# Designing an antibody Fv against a helix-turn-helix domain

This site asks a binder to cover exposed aliphatic side chains while also satisfying the backbone of a short loop and the charged residues around it. Burying the nonpolar surface is favorable, but any polar group that loses its water along the way needs a new partner. The target is a helix-turn-helix domain protein from an unclassified Candidatus Hydrogenedentes, and the sequence may represent just one domain of it.

Target: MEKLIDVREVAKVLGVSTRKVWAMRDAGYMPMPVKLGGSVRWLESALSEWLRNGAPDCRKMKGGQYGR

Starting Fv: VH: QVQLVQSGAEVKKTGSSVKVSCKASGYTFTDHYIHWVRQAPGQALEWMGHFEPGDSTTKYNDKFKGRVTLTVDRSMSTAYMELSSLRSEDTAMYYCKTGPNIFAYWGQGTMVTVSS VL: DIVMTQSPDSLAVSLGERATINCKSSQSLQGKNIKMNLLTWYQQKPGQPPKLLIYWASTRESGVPDRFSGSGSGTDFTLTISSLQAEDVAVYYCQNANTDSQTFGQGTKVEIK

Predicted structure:
Amino acid sequence: MEKLIDVREVAKVLGVSTRKVWAMRDAGYMPMPVKLGGSVRWLESALSEWLRNGAPDCRKMKGGQYGR
Amino acid sequence: QVQLVQSGAEVKKTGSSVKVSCKASGYTFTDHYIHWVRQAPGQALEWMGHFEPGDSTTKYNDKFKGRVTLTVDRSMSTAYMELSSLRSEDTAMYYCKTGPNIFAYWGQGTMVTVSS
Amino acid sequence: DIVMTQSPDSLAVSLGERATINCKSSQSLQGKNIKMNLLTWYQQKPGQPPKLLIYWASTRESGVPDRFSGSGSGTDFTLTISSLQAEDVAVYYCQNANTDSQTFGQGTKVEIK
């Protein structure tokens, strides 16, 4: 089952504030989120792959399957 | 380039309070938690709590409940840890830090010595 | 609280030989939804603050030599120094790296035999 991850859980795993997570999202550093009405979430599978690769800057990735 | 610079060593009497400062530079202050960790001589590191400068929320280790107050001055990019009702076992090196995971920087430490 | 237990408490290793430090947590450090292990390793030299070596159990921090590696998951973790150098003499700590509740192992002192 595909899980949707909120900003608080992302921040917890990264060890940063939710403000920093939003800043990273806005700058394109992270996998592209999905929108659920007024809410922003991430696919667990996309986050997990990104994290396994060391949370690379998605702007620098070739063909960016995480959020281009 | 990230630096966390702490205030100087303190010698305090039991029953008093201490306030340690931590000035941050090299990053946007509101982007990261400031955590406080202490280390008594010859002992393990002990997490005291954190302050999130972006929304001013705090979380404390229950061991220190009621004795620790964490604050910040955003205009000076400075975090503060105040420990009240000092005891001799509060003698330790006190650190501020960011992190823990992808942005884990530490201050140089502030030695606080508590004597009767 | 999650108790972090390191072994051994101290370790004497000849230059160029392997040093192995174990860390055990009383509960899993693996995330509930995101399956990352929130386990961090630090190096602390006398008179200095701790220095980050490894985060997420196995991810090496930038600038940390390749001889340092982390492994394990769940409750059992290992820090390995594949070829001990003189500058590696230090105390090593593992940490439950949960942002809201952090606990540290008691430390492992590494010395040259």

Nothing here is measured experimentally; structures and binding effects alike are computational predictions. Binder residues carry the prefix H: or L: for the heavy or light chain, and unprefixed residues belong to the target. Numbering is sequential along each chain and follows no antibody scheme. Each trial mutates the template, meaning the best design so far, and is compared with it.

In the starting model, CDR-L1 lies against I5, E9, V13 and L51, CDR-H3 meets V13, L14 and V16, and CDR-H1 follows the loop at V16 and S17 toward K20.

## CDR-L1 and the helical face

Trial 1 makes L:I34S. The isoleucine rests against I5, E9, V13 and L51, with a backbone hydrogen bond to E9. With L:I34S, the binder is predicted to grip the target far worse. The variant cannot be placed reliably on the target, so its contacts are unknown. Serine is probably too small and polar to cover this hydrophobic patch.

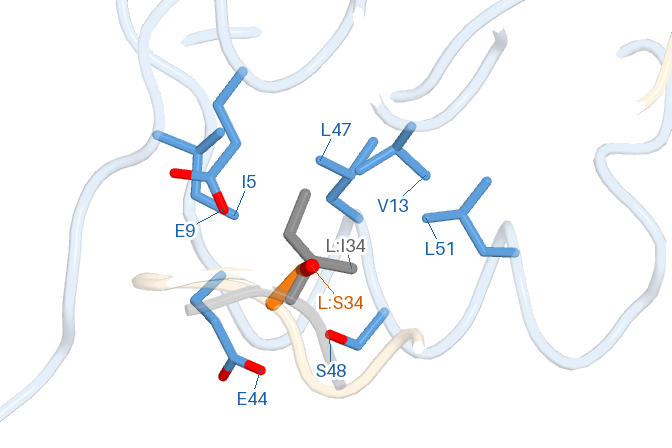
L:I34S, with the old side chain in gray, the new one in orange, and target residues including I5, E9, V13 and L51 in blue. Each close-up shows one of several predicted models, with close polar atoms joined by dashes; some don't hold up in repeat predictions, and the text doesn't count them.

Trial 2 makes L:N33R/L:T99E. L:N33 touches K3 and I5 and hydrogen-bonds to E9, while L:T99 in CDR-L3 only grazes K12 and G15. Predicted affinity after these mutations is sharply reduced. No dependable binding geometry emerges. Arginine may be too long, or be repelled by K3, but its effect cannot be separated from that of the glutamate.

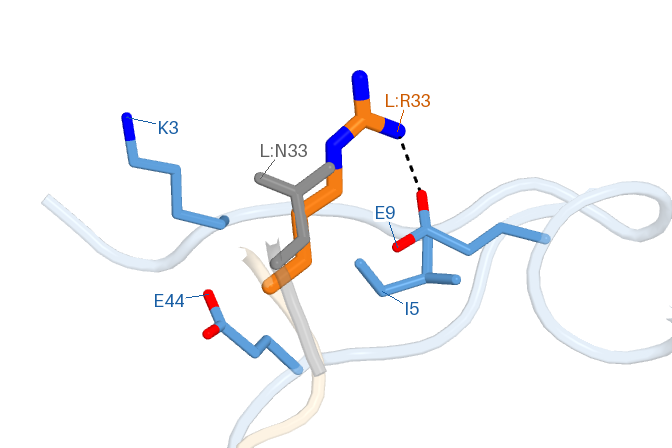
L:N33R beside target K3, I5, E9 and E44.

Trial 3 makes H:E52V/L:M36I. H:E52 in CDR-H2 lies against S17, and L:M36 against V13 and L51. In this variant, modelled recognition of the target is improved, and it becomes the template. H:V52 makes no lasting contact, while L:I36 meets L51 and R52. H:D31 gains a salt bridge to R19 and H:Y33 a backbone hydrogen bond with G15, although some packing is lost elsewhere. Removing the glutamate may let CDR-H1 settle onto the loop, but either mutation could be responsible.

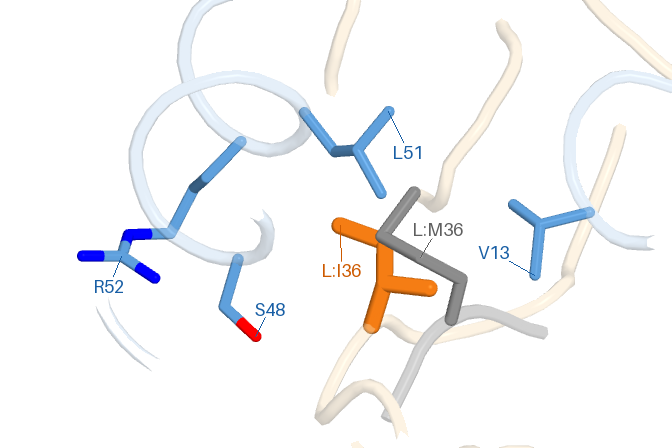
L:M36I beside target V13, S48, L51 and R52.

## CDR-H1 and the G15 to S17 loop

Trial 4 makes H:D31Y/H:Y33R. H:D31 pairs its backbone with that of S17, forms the R19 salt bridge and touches K20. H:Y33 bonds to the G15 backbone and covers G15 and V16. For the complex, this is computed to be an affinity-reducing change. H:Y31 keeps the backbone bond and touches R19, K20 and A23 without a salt bridge, and H:R33 finds no stable partner. Removing an acid and adding a base probably suits this positive region poorly, and the lost loop contacts may add to the cost.

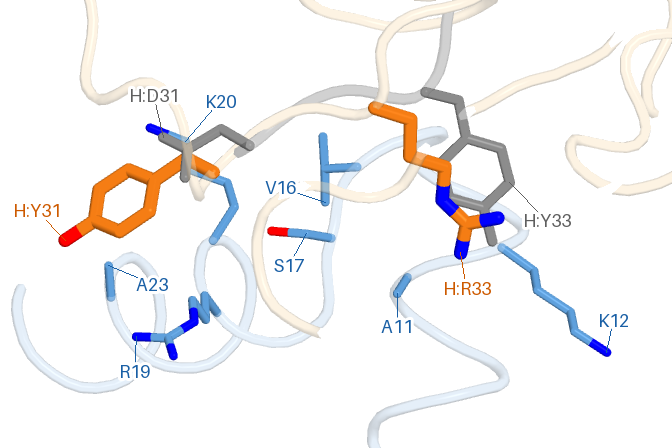
H:D31Y/H:Y33R with target residues including V16, S17, R19 and K20.

Trial 5 makes H:Y33G alone, removing the ring that covers G15 and V16. With this mutation, the binder is expected to hold the target far more weakly. The glycine loses both the packing and the G15 hydrogen bond, and H:F103 comes away from V16. Glycine could in principle make the same backbone bond, so the ring probably helps position the main chain as well as burying surface.

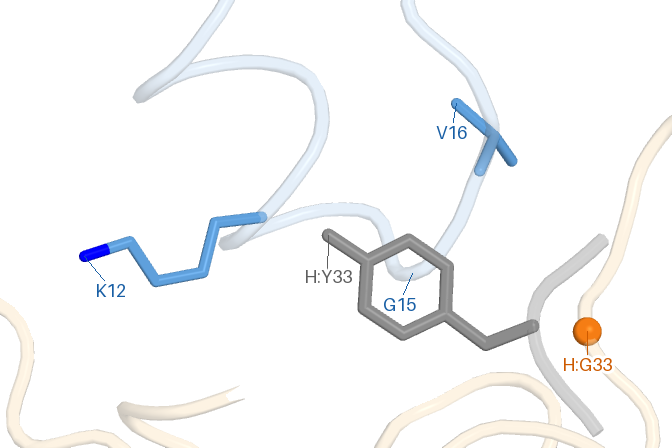
H:Y33G near target K12, G15 and V16.

Trial 6 makes H:Y33I/L:I34N, replacing that same tyrosine and the isoleucine that now contacts I5, V13 and L47. Computed affinity after this pair is greatly reduced. The model gives no trustworthy arrangement of the complex. A polar asparagine on the hydrophobic patch and a missing ring over the loop are both plausible causes.

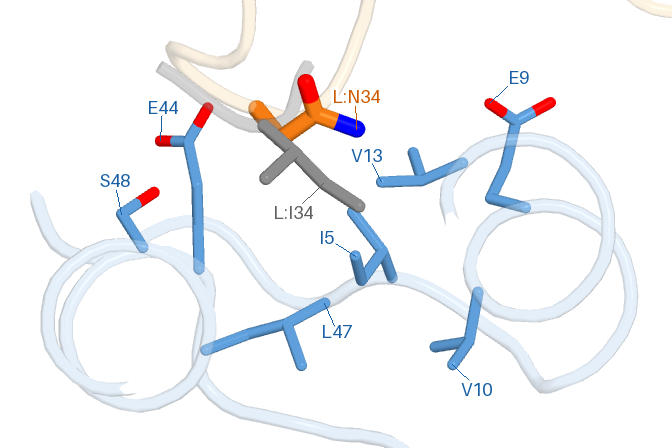
L:I34N among target residues including I5, V13 and L47.

Trial 7 makes H:H32Y, where the histidine leans on V16. In the H:H32Y variant, predicted recognition is better than in the template, and the mutation is carried forward. The tyrosine also leans on V16, while H:I102 regains contact with L14 and H:F103 leaves V16. A larger, less polar ring may cover the valine better, though the contacts alone do not explain the gain.

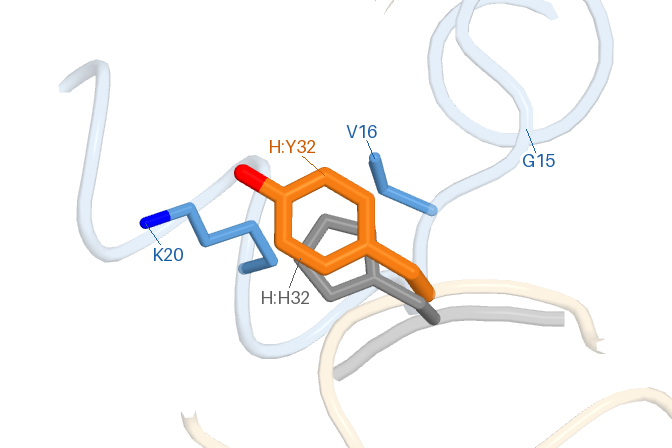
H:H32Y beside target G15, V16 and K20.

## The charged borders of the hydrophobic patch

Trial 8 makes H:D31P/L:I34F. H:D31 now forms salt bridges with R19 and K20 alongside its S17 backbone bond, and L:I34 sits among I5, V13, L47 and S48. The pair is predicted to be a strongly affinity-reducing change. No reliable bound structure is obtained. Proline removes both the charge and the backbone NH, and phenylalanine may fit poorly between the helices; either could account for the loss.

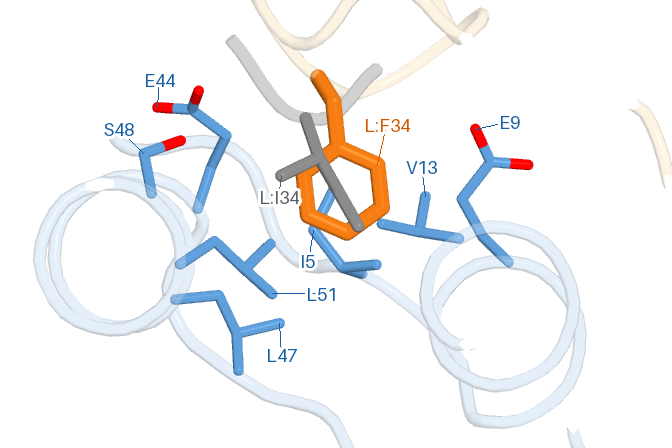
L:I34F among target residues including I5, V13, L47 and S48.

Trial 9 makes H:I102V/L:N33H. H:I102 in CDR-H3 contacts L14, and L:N33 hydrogen-bonds to K3 and E9. With these mutations, the binder's modelled grip is weaker. The shorter valine hardly reaches L14, and the histidine keeps the K3 bond but touches E9 without bonding to it. Thinner hydrophobic contact, the lost bond or both may be to blame.

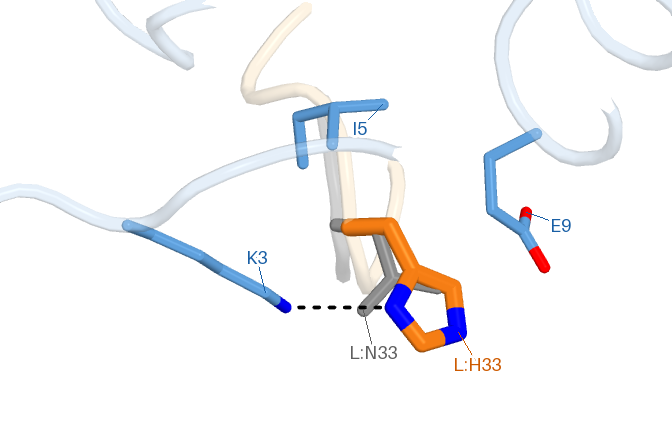
L:N33H beside target K3, I5 and E9.

Trial 10 makes H:D31L, changing only the aspartate that pairs with R19, K20 and the S17 backbone. Predicted affinity after H:D31L falls steeply. Leucine still touches R19 and K20 and bonds to S17 through its backbone, but it cannot form salt bridges. H:Y32 gains a hydrogen bond to K20, while H:Y33 loses its bond with G15. This suggests that nonpolar contact is no substitute for a negative charge here.

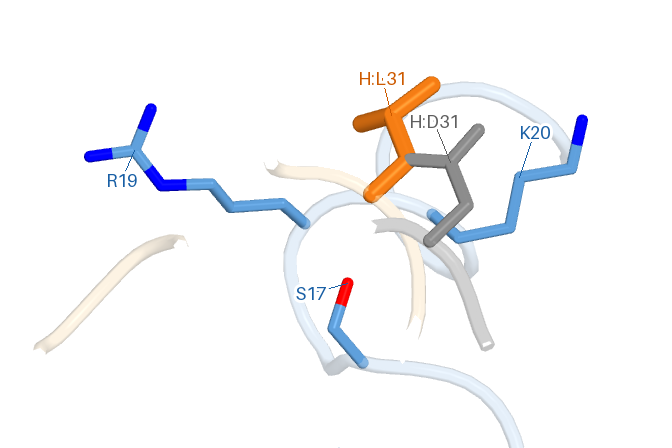
H:D31L beside target S17, R19 and K20.

Trial 11 makes L:K35N. The lysine lies against E44 and bonds to it through the backbone, but also sits near the like charge of K3. In this variant, computed recognition is poorer than in the template. The asparagine makes backbone hydrogen bonds to E44 and R52, yet its packing against E44 is gone and neighboring L:I34 loses I5 and V13. Those losses apparently outweigh any relief from repulsion.

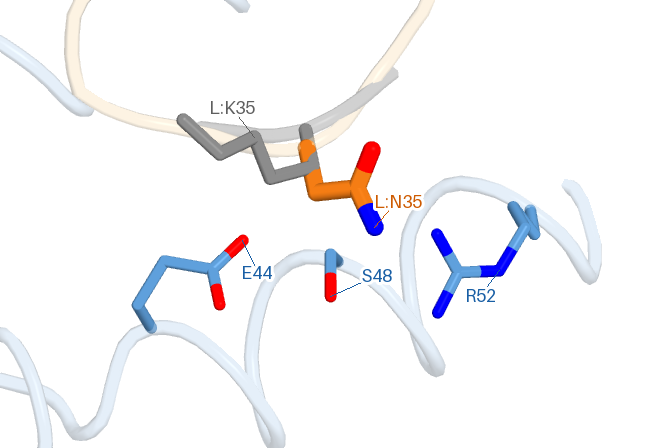
L:K35N beside target E44, S48 and R52.

## CDR-H3 and the helix end at L14

Trial 12 makes H:G99H, at a glycine with no persistent target contact. In the modelled complex this is an affinity-enhancing change, and it joins the template. The histidine reaches L14 and G15, and H:N101 now touches L14 and hydrogen-bonds to its backbone. The H:D31 salt bridge to K20 and the H:I102 contact with L14 are lost. The new side chain probably fills vacant space and helps seat CDR-H3 at the end of the helix.

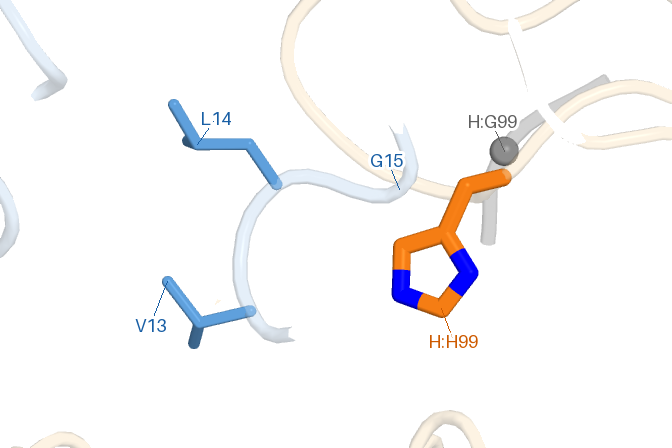
H:G99H beside target V13, L14 and G15.

## Around V13, R52 and S17

Trial 13 makes L:L38R, at a CDR-L1 leucine that only brushes V13. With L:L38R, the binder is predicted to grip the target about the same, so the template stays. Arginine also just brushes V13. The backbone bond of L:K35 moves from E44 to S48, and H:H99 loses L14. The position is probably too peripheral for the added charge to matter much.

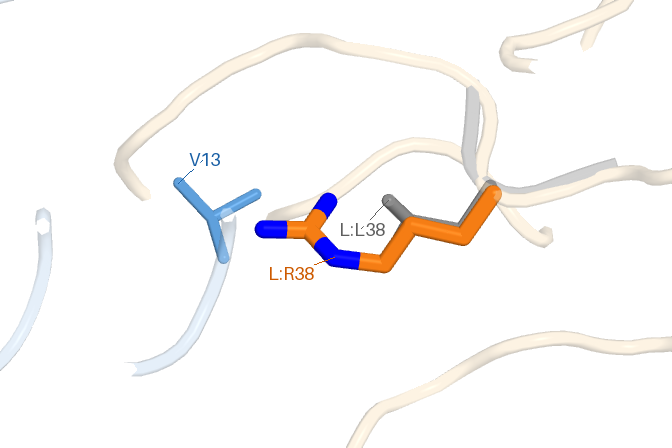
L:L38R near target V13.

Trial 14 makes L:T59N in CDR-L2, where the threonine has glancing contact with L51, R52 and G54. Expected affinity after L:T59N is essentially unchanged, and the mutation is not kept. Asparagine hydrogen-bonds to the R52 backbone and H:I102 reaches A55, but H:N101 loses packing against L14, as does L:D100 against K12. These changes may cancel, and an exposed hydrogen bond often gains little over one to water.

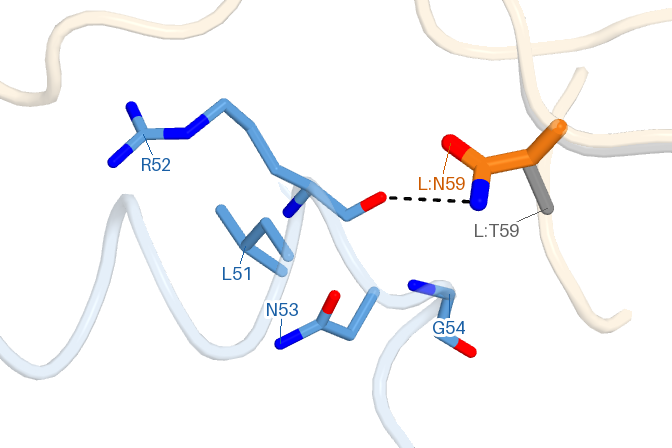
L:T59N beside target L51, R52, N53 and G54.

Trial 15 makes H:T30P/L:L38P, at residues that skim S17 and V13, respectively. In this variant, predicted recognition is about equal to that of the template, which is retained. H:P30 still skims S17, and L:P38 has no sustained contact. H:D31 gains a hydrogen bond to S17, while H:H99 loses L14. Both loops seem to accommodate proline at these marginal positions.

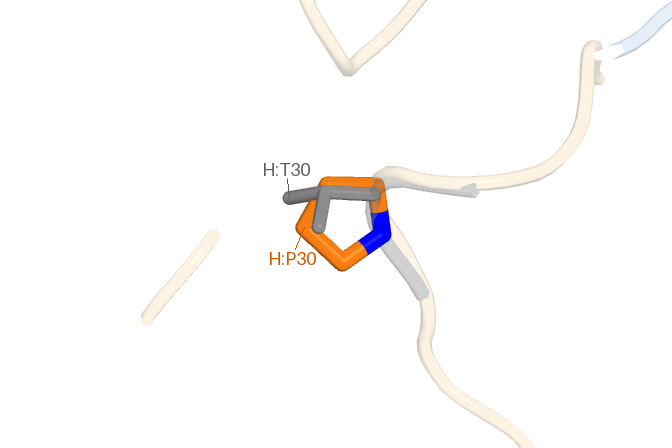
H:T30P, with no target residue near enough to be drawn.

## The surfaces at V16 and I5

Trial 16 makes H:Y32Q, replacing the ring that rests on V16. For the bound complex, this is a predicted affinity-reducing change. Glutamine makes only faint contact with G15 and V16. H:F103 picks up V16 and K20, but H:N101 loses its bond to the V13 backbone and its packing against L14. A flexible amide probably covers the valine less well than a ring.

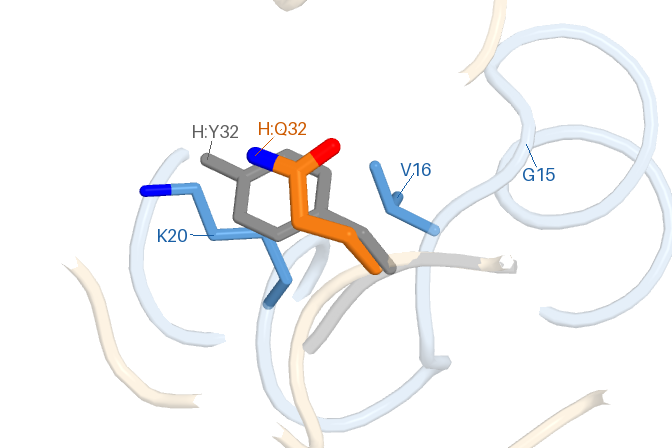
H:Y32Q beside target G15, V16 and K20.

Trial 17 makes L:I34Y, at the isoleucine lying among I5, V13, L47 and S48. With L:I34Y, the binder is computed to grip the target less well. Tyrosine contacts V13 and L51 but gives up I5, L47 and S48. Together with the serine result, this suggests that the patch selects for a compact aliphatic shape that extra bulk cannot replace.

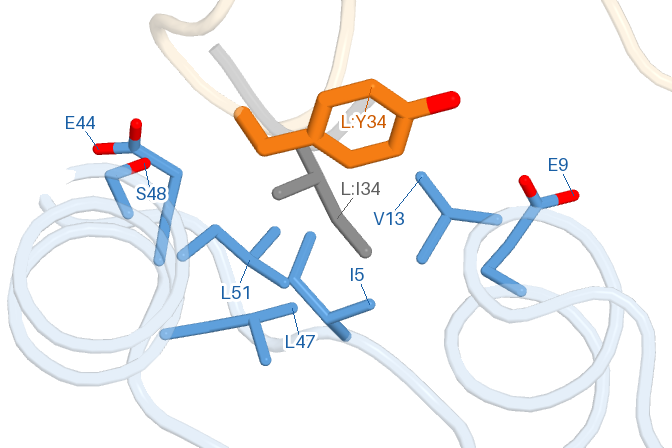
L:I34Y among target residues including I5, V13, L47 and L51.

## The whole interface

The best design is the template from trial 12, carrying H:H32Y/H:E52V/H:G99H/L:M36I. It is predicted to bind far better than the starting Fv, and its interface is modelled with confidence.

Final Fv: VH: QVQLVQSGAEVKKTGSSVKVSCKASGYTFTDYYIHWVRQAPGQALEWMGHFVPGDSTTKYNDKFKGRVTLTVDRSMSTAYMELSSLRSEDTAMYYCKTHPNIFAYWGQGTMVTVSS VL: DIVMTQSPDSLAVSLGERATINCKSSQSLQGKNIKINLLTWYQQKPGQPPKLLIYWASTRESGVPDRFSGSGSGTDFTLTISSLQAEDVAVYYCQNANTDSQTFGQGTKVEIK

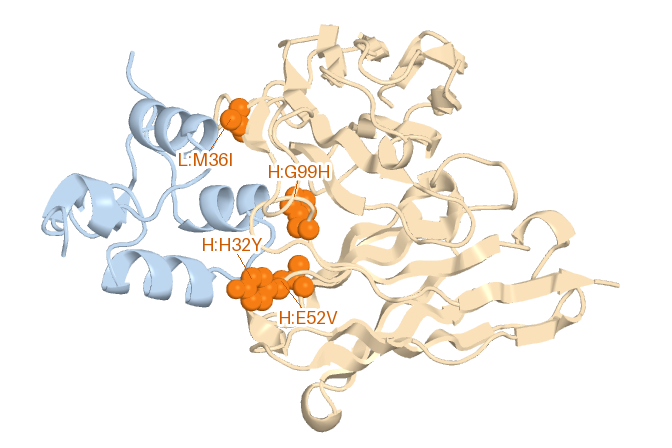
The final complex, with the target in pale blue, the binder in pale orange, and side chains that differ from the start as orange spheres.

On the helical face, the predictions favor a branched aliphatic residue at L:34, where isoleucine covers I5, V13 and L47. Beside it they prefer lysine to asparagine at L:35, against E44. The short amide of L:N33 suits K3 and E9, and L:I36 suits L51, though the evidence for both, as for H:V52, comes only from paired mutations. L:W56 over L14 and L51, H:N101 at the V13 and L14 backbone, and L:D100 opposite K12 also take part, but their preferences are untested.

Along the loop, the predictions favor an acid at H:31 near R19 and K20, tyrosines at H:32 and H:33 over V16, and histidine over glycine at H:99, with the backbone bonds to G15 and S17 preserved. They show little response to the mutations tried at H:30, L:38 and L:59. They argue against small polar or bulky aromatic residues at L:34, against neutralizing H:31, and against removing the ring at H:32 or H:33.